The surface this nanobody covers is mostly helical, with nonpolar side chains lying among lysines, arginines and other polar residues. It belongs to a UPF0033 domain-containing protein from Betaproteobacteria. Every structure and binding effect described here is a computational prediction, not a measurement.

The target sequence is: MNVSDPVSGLPEFQHEVDASGLTCPLPILRAKKALAQMESGQVLRVATTDPKATRDFQAFAKQSGNALLAQHDNNQGTVLHFLRRR

The starting nanobody is: QWQLVESGGGLVQAGGSLRLSCTASGFIISRYLTGWYRQTAGNEREWVAFIFTDGHLFYADSVKGRFTISRDNAKNTVYLQMNSLKPEDTAVYYCATWDIDSLNYPDYWGQGTPVTVSS

Predicted starting complex, target first:
């Protein structure tokens, strides 16, 4: 069974943060604040427009222990990052 | 009045080490997100490392394992220990803080301390 679907295969999420228009460290700070208010296992979706954010969230996930489940580029300047609270 | 003063920059051979200091006056540095940026000629400032108020650390991939950020609350100072320096680490290094409620840009910057790593 194929568990991925590009159109509708994005993770379910319980919380979201809009970090559009912000540059590092502000998207990370907002994600960190949101994750601190979530329970373990819940998923945060973060929207960013900074081209560097994709790499920054990869580093953040590795260093924080939160799982980076997916990154979705809408090809219109927004990337959605899906993080599962550790 | 609130100030950040960087020090510790200079000229060093590749493979060498430097320790940068960022001392705050007028406020308690540990109450704020504090970080280091660097800027090379003709480029935008890029972040290097942050220390969050709860003590968590965050590093750029290009420096992780070589640089260490730390804070000494008694001296109201944040440090950047830079080891195994490479010529590409040559930049002006800036210390910056963000108010907990600031959402757009750093509230305070230092004047910068230049670092040159010769090959």
């Amino acid at each position: 069974m194929n568990v991925s679907d590009p159109v509708s295969g994005l993770p379910e999420f319980q919380h979201e943060v809009d970090a559009s228009g912000l540059t590092c460290p502000l998207p990370i700070l907002r994600a960190k604040k949101a994750l601190a208010q979530m329970e373990s296992g819940q998923v945060l979706r973060v929207a960013t427009t900074d081209p560097k954010a994709t790499r920054d969230f990869q580093a953040f996930a590795k260093q924080s222990g939160n799982a980076l489940l997916a990154q979705h580029d809408n090809n219109q300047g927004t990337v959605l990052h899906f993080l599962r609270r550790r | 009045q609130w100030q950040l003063v960087e020090s510790g920059g200079g000229l060093v051979q590749a493979g060498g080490s430097l320790r940068l200091s960022c001392t705050a006056s007028g406020f308690i540095i540990s109450r704020y997100l504090t970080g280091w940026y660097r800027q090379t000629a003709g480029n935008e400032r890029e972040w290097v490392a942050f220390i969050f108020t709860d003590g968590h650390l965050f590093y750029a991939d290009s420096v992780k394992g070589r640089f260490t950020i730390s804070r000494d609350n008694a001296k109201n100072t944040v440090y950047l220990q830079m080891n195994s320096l490479k010529p590409e680490d040559t930049a002006v290094y800036y210390c910056a803080t963000w108010d907990i409620d600031s959402l757009n840009y750093p509230d305070y910057w230092g004047q910068g301390t230049p670092v040159t790593v010769s090959s």

Residues are numbered sequentially along each chain, without an antibody numbering scheme. At the start, the binder's Leu33, Phe50, Phe52 and Trp98 gather around the target's Pro25 and Leu29, while framework residues Tyr37 and Trp47 meet the target's Cys24. Each candidate makes one or two swaps in the working design, the best binder so far.

Is Ile100Glu tolerated without loss of predicted affinity? Yes, and the prediction even improves greatly. In CDR3, isoleucine has no lasting contact with the target, whereas glutamate rests against the target's Leu29 and makes a backbone hydrogen bond with its Lys33. The binder's Tyr105 also picks up target Leu26, while its Leu103 leaves target Arg30. A long acidic side chain plausibly suits this mix of nonpolar surface and positive charge. The swap is kept.

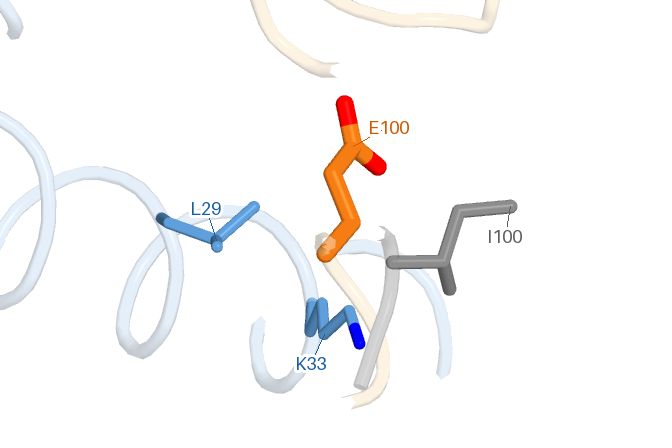
Ile100Glu beside the target's Leu29 and Lys33, with the old side chain in gray, the new one in orange and target residues in blue. Each close-up shows one of several predicted models, with close polar atoms joined by dashes; the discussion ignores those that don't recur across predictions.

Would His56Asp outcompete the working design for the target? Yes, it is predicted to. In CDR2, histidine lies against the target's Lys32 and hydrogen bonds to it. Aspartate keeps the packing and forms a salt bridge, so charge pairing is the likely benefit. Asp56 joins the working design.

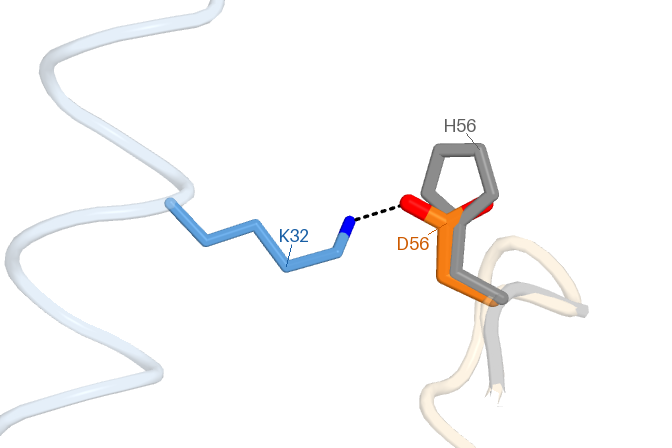
His56Asp beside the target's Lys32.

Is Phe58Leu a predicted gain or loss for binding? Seemingly neither. The CDR2 phenylalanine sits against the target's Ile28, Ala59, Phe60 and Gln63, and leucine reaches all but Ala59. A smaller hydrophobic side chain appears adequate for this largely nonpolar patch, but offers no advantage, so Phe58 stays.

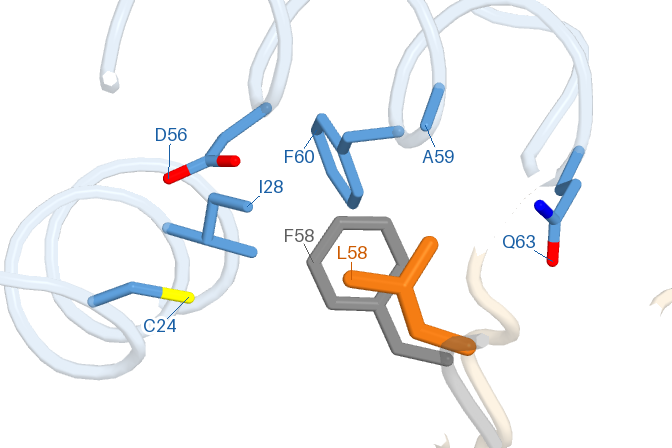
Phe58Leu among target residues including Ile28, Ala59, Phe60 and Gln63.

Would Glu100Asp with Tyr105Phe bind more weakly than the working design, or more strongly? Much more weakly, the prediction says. The shorter aspartate keeps the backbone hydrogen bond with target Lys33 but no longer reaches Leu29, and Phe105 drops the tyrosine's contact with target Leu26. A salt bridge from the binder's Asp101 to Lys33 goes too. Preserving charge is apparently not enough, though this candidate cannot separate the two CDR3 swaps. Neither is kept.

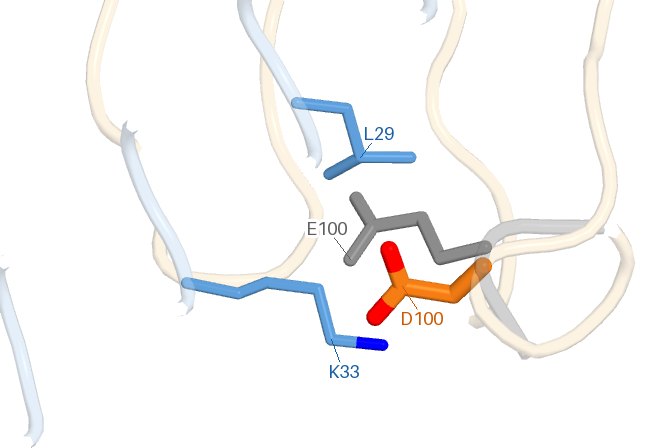
Glu100Asp with the target's Leu29 and Lys33.

Does Phe58Asp with Leu103Phe enhance predicted binding? No, it reduces it sharply. Beforehand, Phe58 covers the patch around the target's Ile28 and Phe60, and Leu103 in CDR3 touches target Arg30. The candidate cannot be placed reliably on the target, so its new contacts are unknown. Putting a charge against a nonpolar patch is a reasonable suspect, but the other swap may contribute, and both are dropped.

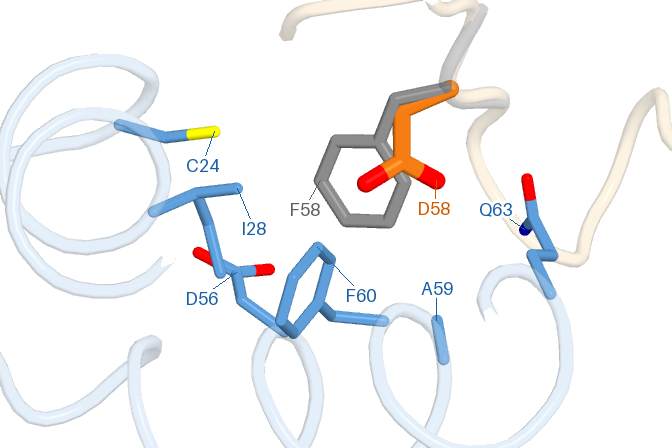
Phe58Asp laid onto the earlier design's pose, near target residues including Ile28, Ala59, Phe60 and Gln63.

Can the binder take Phe50Tyr and Glu100Gln without losing affinity? No, the computed loss is large. In CDR2, Tyr50 touches the target's Cys24 and Pro25 just as phenylalanine does. Gln100, however, gives up target Leu29 and Lys33 for a backbone hydrogen bond with Arg30. The binder's Ser102 and Asn104 find new contacts, while its Asp101 loses the salt bridge and its Trp47 stops packing against target Asp56. Removing the charge may rearrange CDR3, although the added hydroxyl at position 50 could also matter. The working design stands.

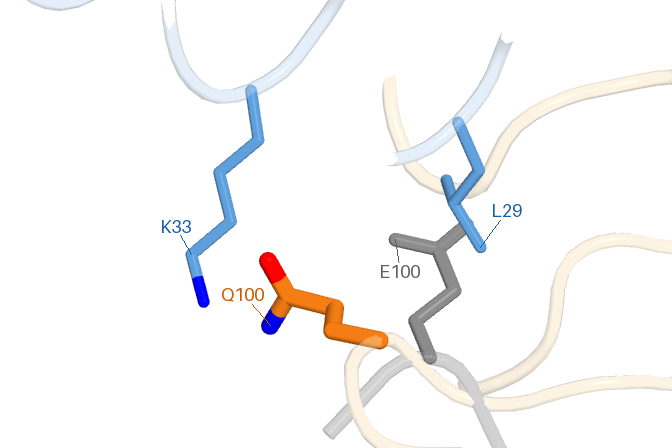
Glu100Gln with the target's Leu29 and Lys33.

Would a candidate carrying Asp56Phe and Asn104Asp beat the working design to the target? Yes, the prediction favors it. Phe56 gives up the salt bridge but still lies along target Lys32, and it extends to the target's Phe60, Gln63 and Ser64. That broader packing plausibly outweighs the lost charge pair. Position 104 in CDR3 has no persistent contact before or after, yet an effect on loop shape or overall charge cannot be excluded. Both swaps are carried forward.

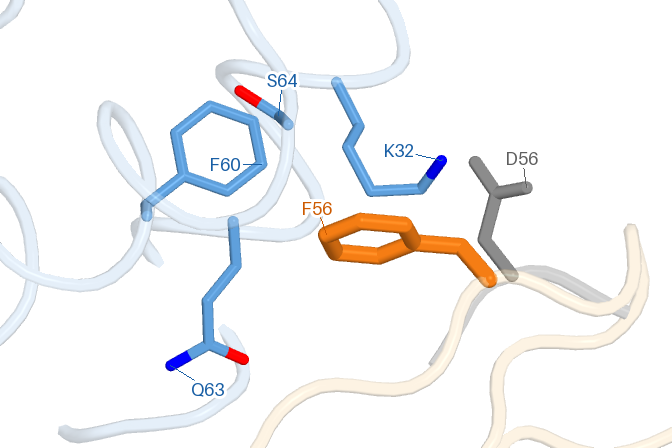
Asp56Phe with the target's Lys32, Phe60, Gln63 and Ser64.

Does Asp101Glu count as a gain or a loss? For modelled binding, it looks like a wash. The CDR3 aspartate forms a salt bridge with target Lys33, while the longer glutamate only grazes that lysine. This particular bridge seems dispensable, at least while a negative charge remains nearby. Asp101 stays.

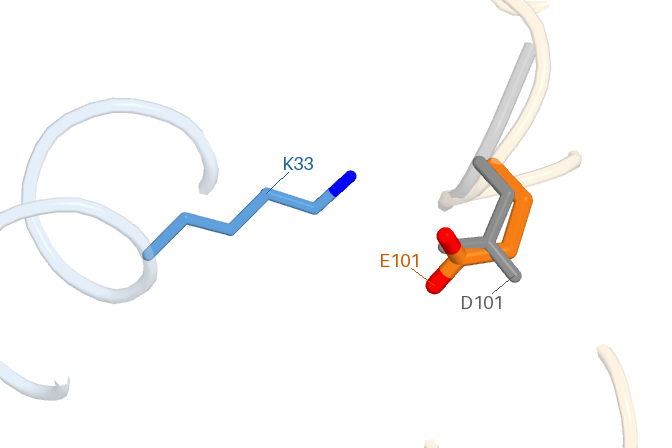
Asp101Glu beside the target's Lys33.

Would Phe50Met make binding weaker or stronger? Far weaker, by prediction. The ring covers the target's Cys24 and Pro25, and methionine holds only Pro25. Some contacts appear elsewhere, but the binder loses Leu33's packing against Pro25, Tyr37's hydrogen bond to the Cys24 backbone and Glu44's salt bridge to target Lys52. A flat, rigid ring may seat this region in a way a flexible chain cannot, and Phe50 is retained.

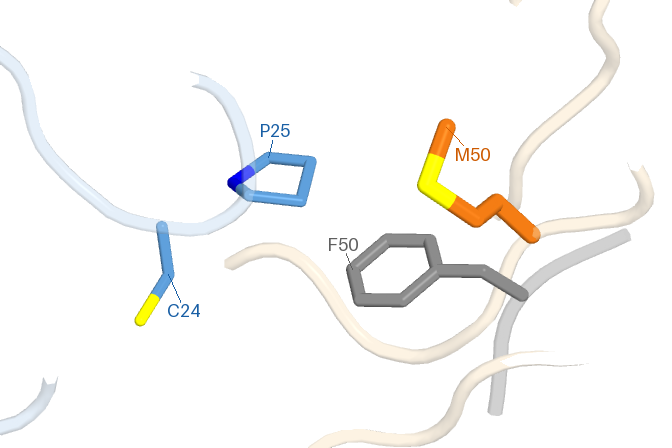
Phe50Met with the target's Cys24 and Pro25.

Do Phe56Leu and Tyr59Trp together enhance binding? No, they are expected to reduce it greatly. Leu56 keeps only target Lys32, abandoning Phe60, Gln63 and Ser64. Trp59, also in CDR2, leans on target Gln63 but lacks the earlier backbone hydrogen bond. The binder's framework residues Glu44, Trp47 and Lys64 lose interactions as well. Either the shorter reach at 56 or the extra bulk at 59 could be responsible, and neither swap is adopted.

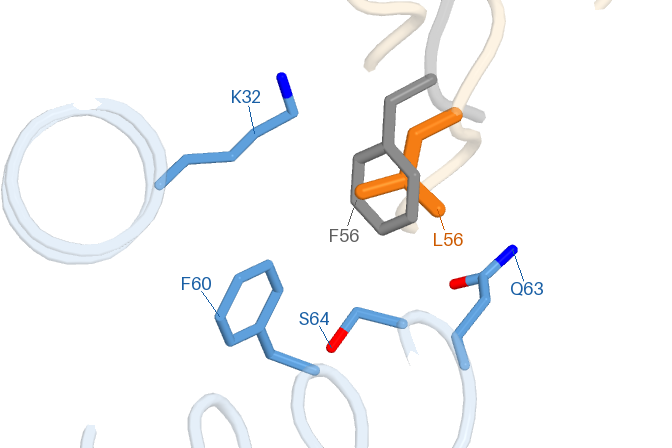
Phe56Leu with the target's Lys32, Phe60, Gln63 and Ser64.

Is Glu100Trp tolerated with affinity intact? No, predicted affinity falls steeply. Tryptophan spreads over the target's Leu29, Lys32 and Lys33, but glutamate's backbone hydrogen bond is gone. The binder's Leu103 gains target Arg30, while Asp101's salt bridge and Tyr105's contact with target Leu26 disappear. Touching more residues apparently cannot make up for placing a bulky neutral ring where an acid sat near the lysines. Glu100 remains.

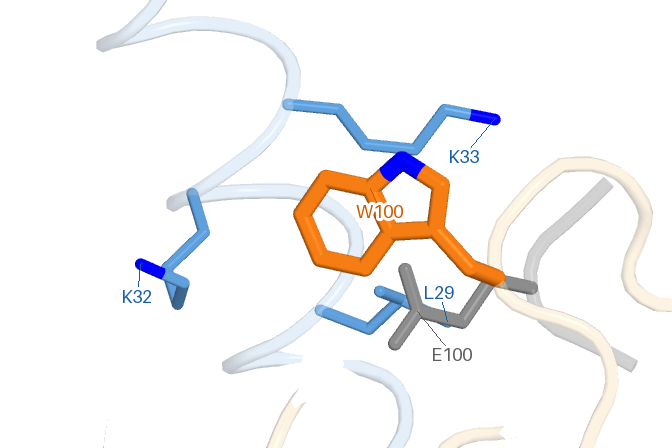
Glu100Trp with the target's Leu29, Lys32 and Lys33.

Would Tyr105Phe alone outcompete the working design? Plausibly not, as they are predicted to be evenly matched. Tyr105 now lies against the target's Leu26, Leu29 and Arg30 and hydrogen bonds to Arg30. Phenylalanine holds none of these steadily, although the binder's Leu103 moves onto Arg30. The contacts do not readily explain so little change. Tyr105 stays, and the result points to Glu100Asp as the likelier culprit in the earlier pair, though the working design has since changed.

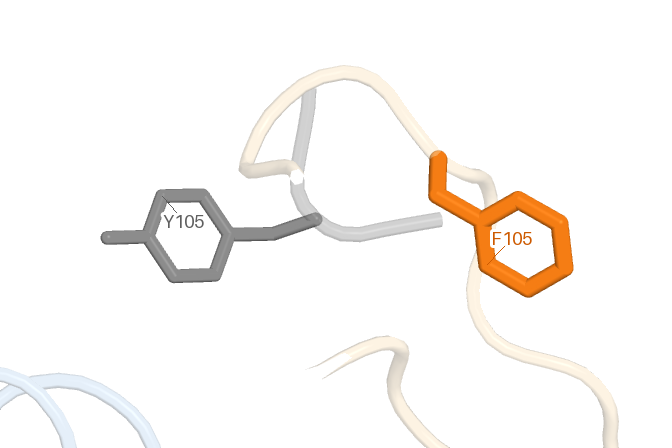
Tyr105Phe with the old binder laid onto the new pose and no target residue close enough to draw.

Is Trp98Glu a gain or a loss for binding? The computed result is a loss. This CDR3 tryptophan covers the target's Pro25 and Leu26, which glutamate hardly reaches. The binder's Tyr37 also loses its bond to target Cys24, and its Tyr105 leaves Leu26. Proline and leucine offer a carboxylate no partner, which probably explains the preference for the ring. Trp98 is kept.

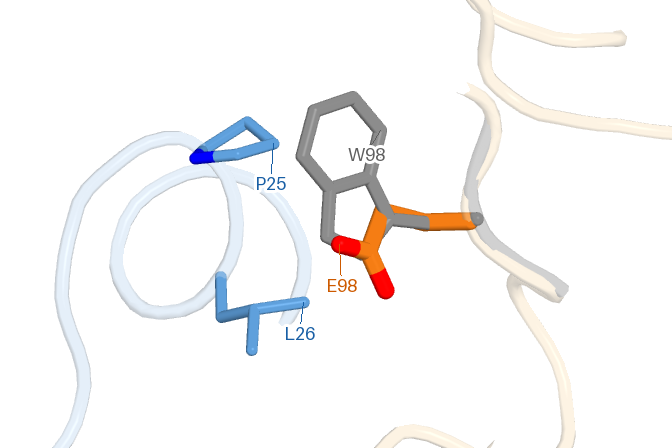
Trp98Glu with the target's Pro25 and Leu26.

Would Phe58His hold the target more weakly or more strongly? Much more weakly, as modelled. Histidine touches the target's Asp56 and Ala59, losing Ile28, Phe60 and Gln63. The binder's Tyr37, Glu44 and Trp47 all lose polar interactions, though its Leu103 gains target Arg30. Since leucine is tolerated here, hydrophobic character seems to matter more than having a ring. The swap is set aside.

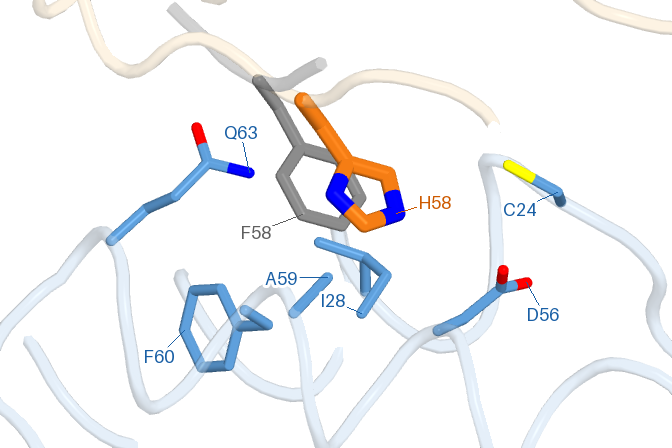
Phe58His among target residues including Ile28, Asp56, Ala59, Phe60 and Gln63.

Does Ser102Arg enhance binding? No, predicted binding is essentially unaltered. Neither side chain at this CDR3 position engages the target consistently, which may be why so different a residue fits. Nearby, the binder's Leu103 gains target Arg30 and its Tyr105 loses target Leu26. The working design keeps serine.

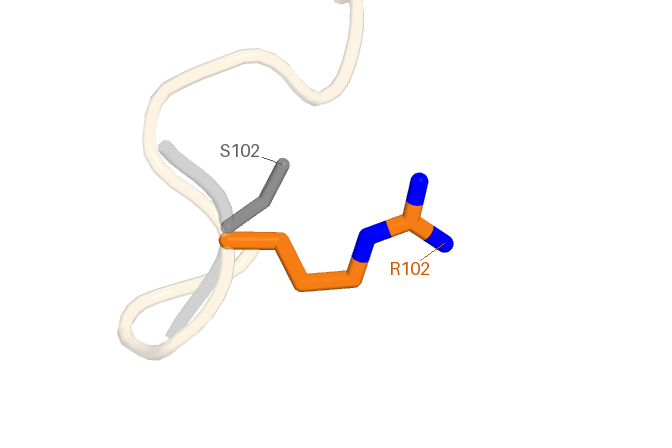
Ser102Arg, with no target residue near enough to be shown.

Are Asp54Trp and Tyr105Val tolerated together? No, they bring a large loss of computed affinity. Asp54 in CDR2 forms a salt bridge with target Lys32, which tryptophan merely rests against. Val105 maintains none of the tyrosine's contacts with target Leu26, Leu29 and Arg30. The whole binder shifts, gaining contacts through its Phe52 and Phe58 but losing others through Leu33, Tyr37 and Glu44. The damage cannot be assigned to either swap, and both are discarded.

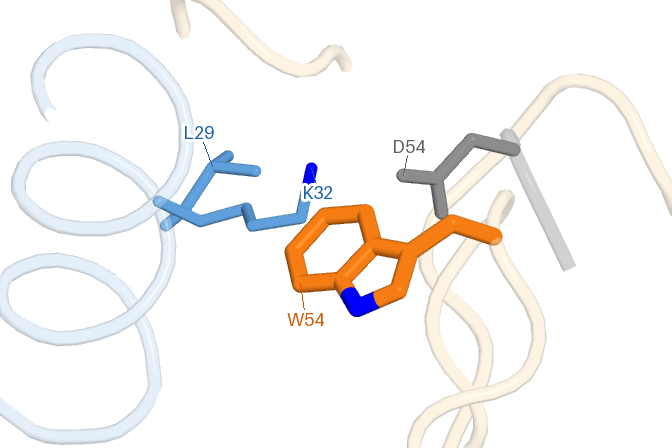
Asp54Trp with the target's Leu29 and Lys32.

Would Asp54Thr win against the working design? No, it is predicted to lose. Threonine only brushes target Lys32, where aspartate makes a salt bridge. With just one swap involved, this is more direct evidence that the charge pair is useful. Asp54 stays.

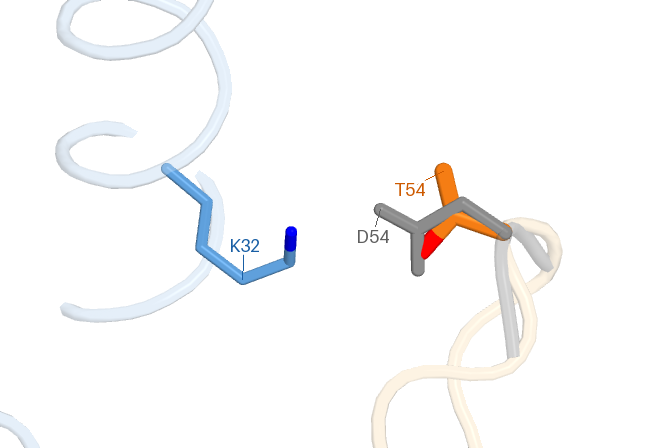
Asp54Thr beside the target's Lys32.

Do Asp54Ser and Tyr59Phe add up to a gain or a loss? Seemingly a loss in predicted binding. Serine replaces the salt bridge to target Lys32 with a hydrogen bond. Phe59 preserves the backbone hydrogen bond with target Gln63, which needs no tyrosine hydroxyl. The missing charge is the likelier cause, in line with the threonine result, though the pair does not prove it. Neither swap is kept.

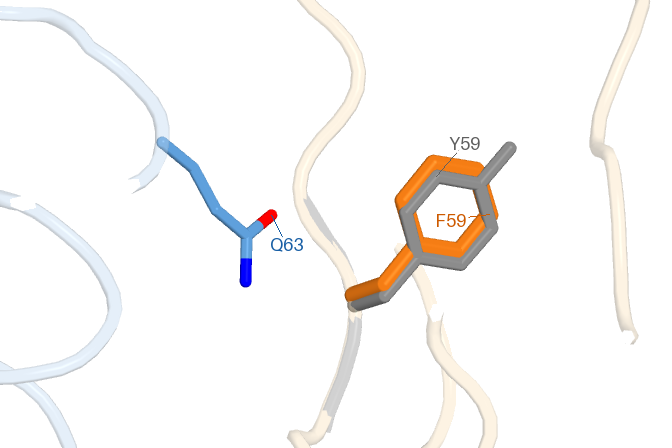
Tyr59Phe beside the target's Gln63.

Would Phe56Tyr weaken binding or strengthen it? Probably neither, since the predictions are roughly equal. Tyrosine keeps the ring's contacts with the target's Lys32, Phe60 and Ser64, losing only Gln63. Either aromatic residue seems to suit this spot, and Phe56 stays in place.

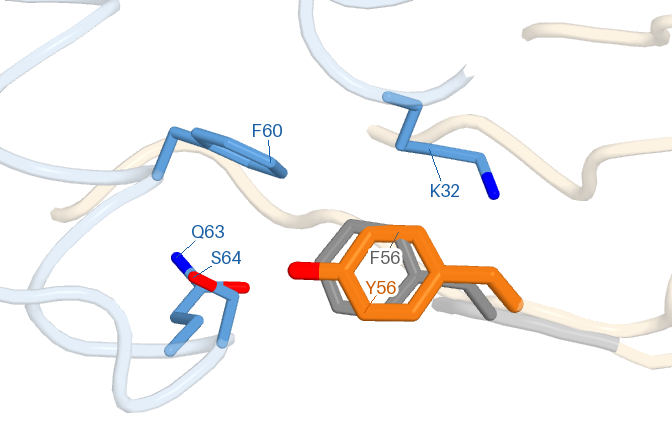
Phe56Tyr with the target's Lys32, Phe60, Gln63 and Ser64.

The best design overall is the one reached with Asp56Phe and Asn104Asp. It differs from the start by His56Phe, Ile100Glu and Asn104Asp, is predicted to bind far better, and has a confidently modelled interface.

Its sequence is: QWQLVESGGGLVQAGGSLRLSCTASGFIISRYLTGWYRQTAGNEREWVAFIFTDGFLFYADSVKGRFTISRDNAKNTVYLQMNSLKPEDTAVYYCATWDEDSLDYPDYWGQGTPVTVSS

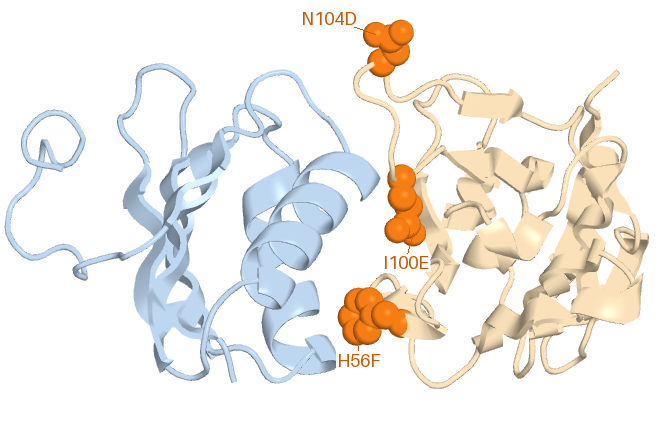
The whole final complex, with the target in pale blue, the binder in pale orange and the side chains that differ from the start as orange spheres.

For this target, the predictions favor hydrophobic coverage bordered by well-placed acids. Around the target's Cys24, Pro25 and Leu26, they prefer the binder's aromatic Phe50 and Trp98. Near the target's Phe60, they favor phenylalanine or leucine at binder position 58 and phenylalanine or tyrosine at 56. Among the binder's acids, the best supported are Asp54, paired with target Lys32, and Glu100, which reaches target Leu29 while making a backbone hydrogen bond with Lys33.

The predictions leave more freedom further along CDR3, accepting glutamate at 101, arginine at 102 and phenylalanine at 105, while the value of Asp104 alone is unresolved. They argue against polar or charged residues at 58, an acid at 98, methionine at 50, a neutral residue at 54, and a neutral or probably even a shorter side chain at 100. They also tend to favor designs that preserve the framework's polar contacts through Tyr37, Glu44 and Trp47, which several of the poorest candidates disturb.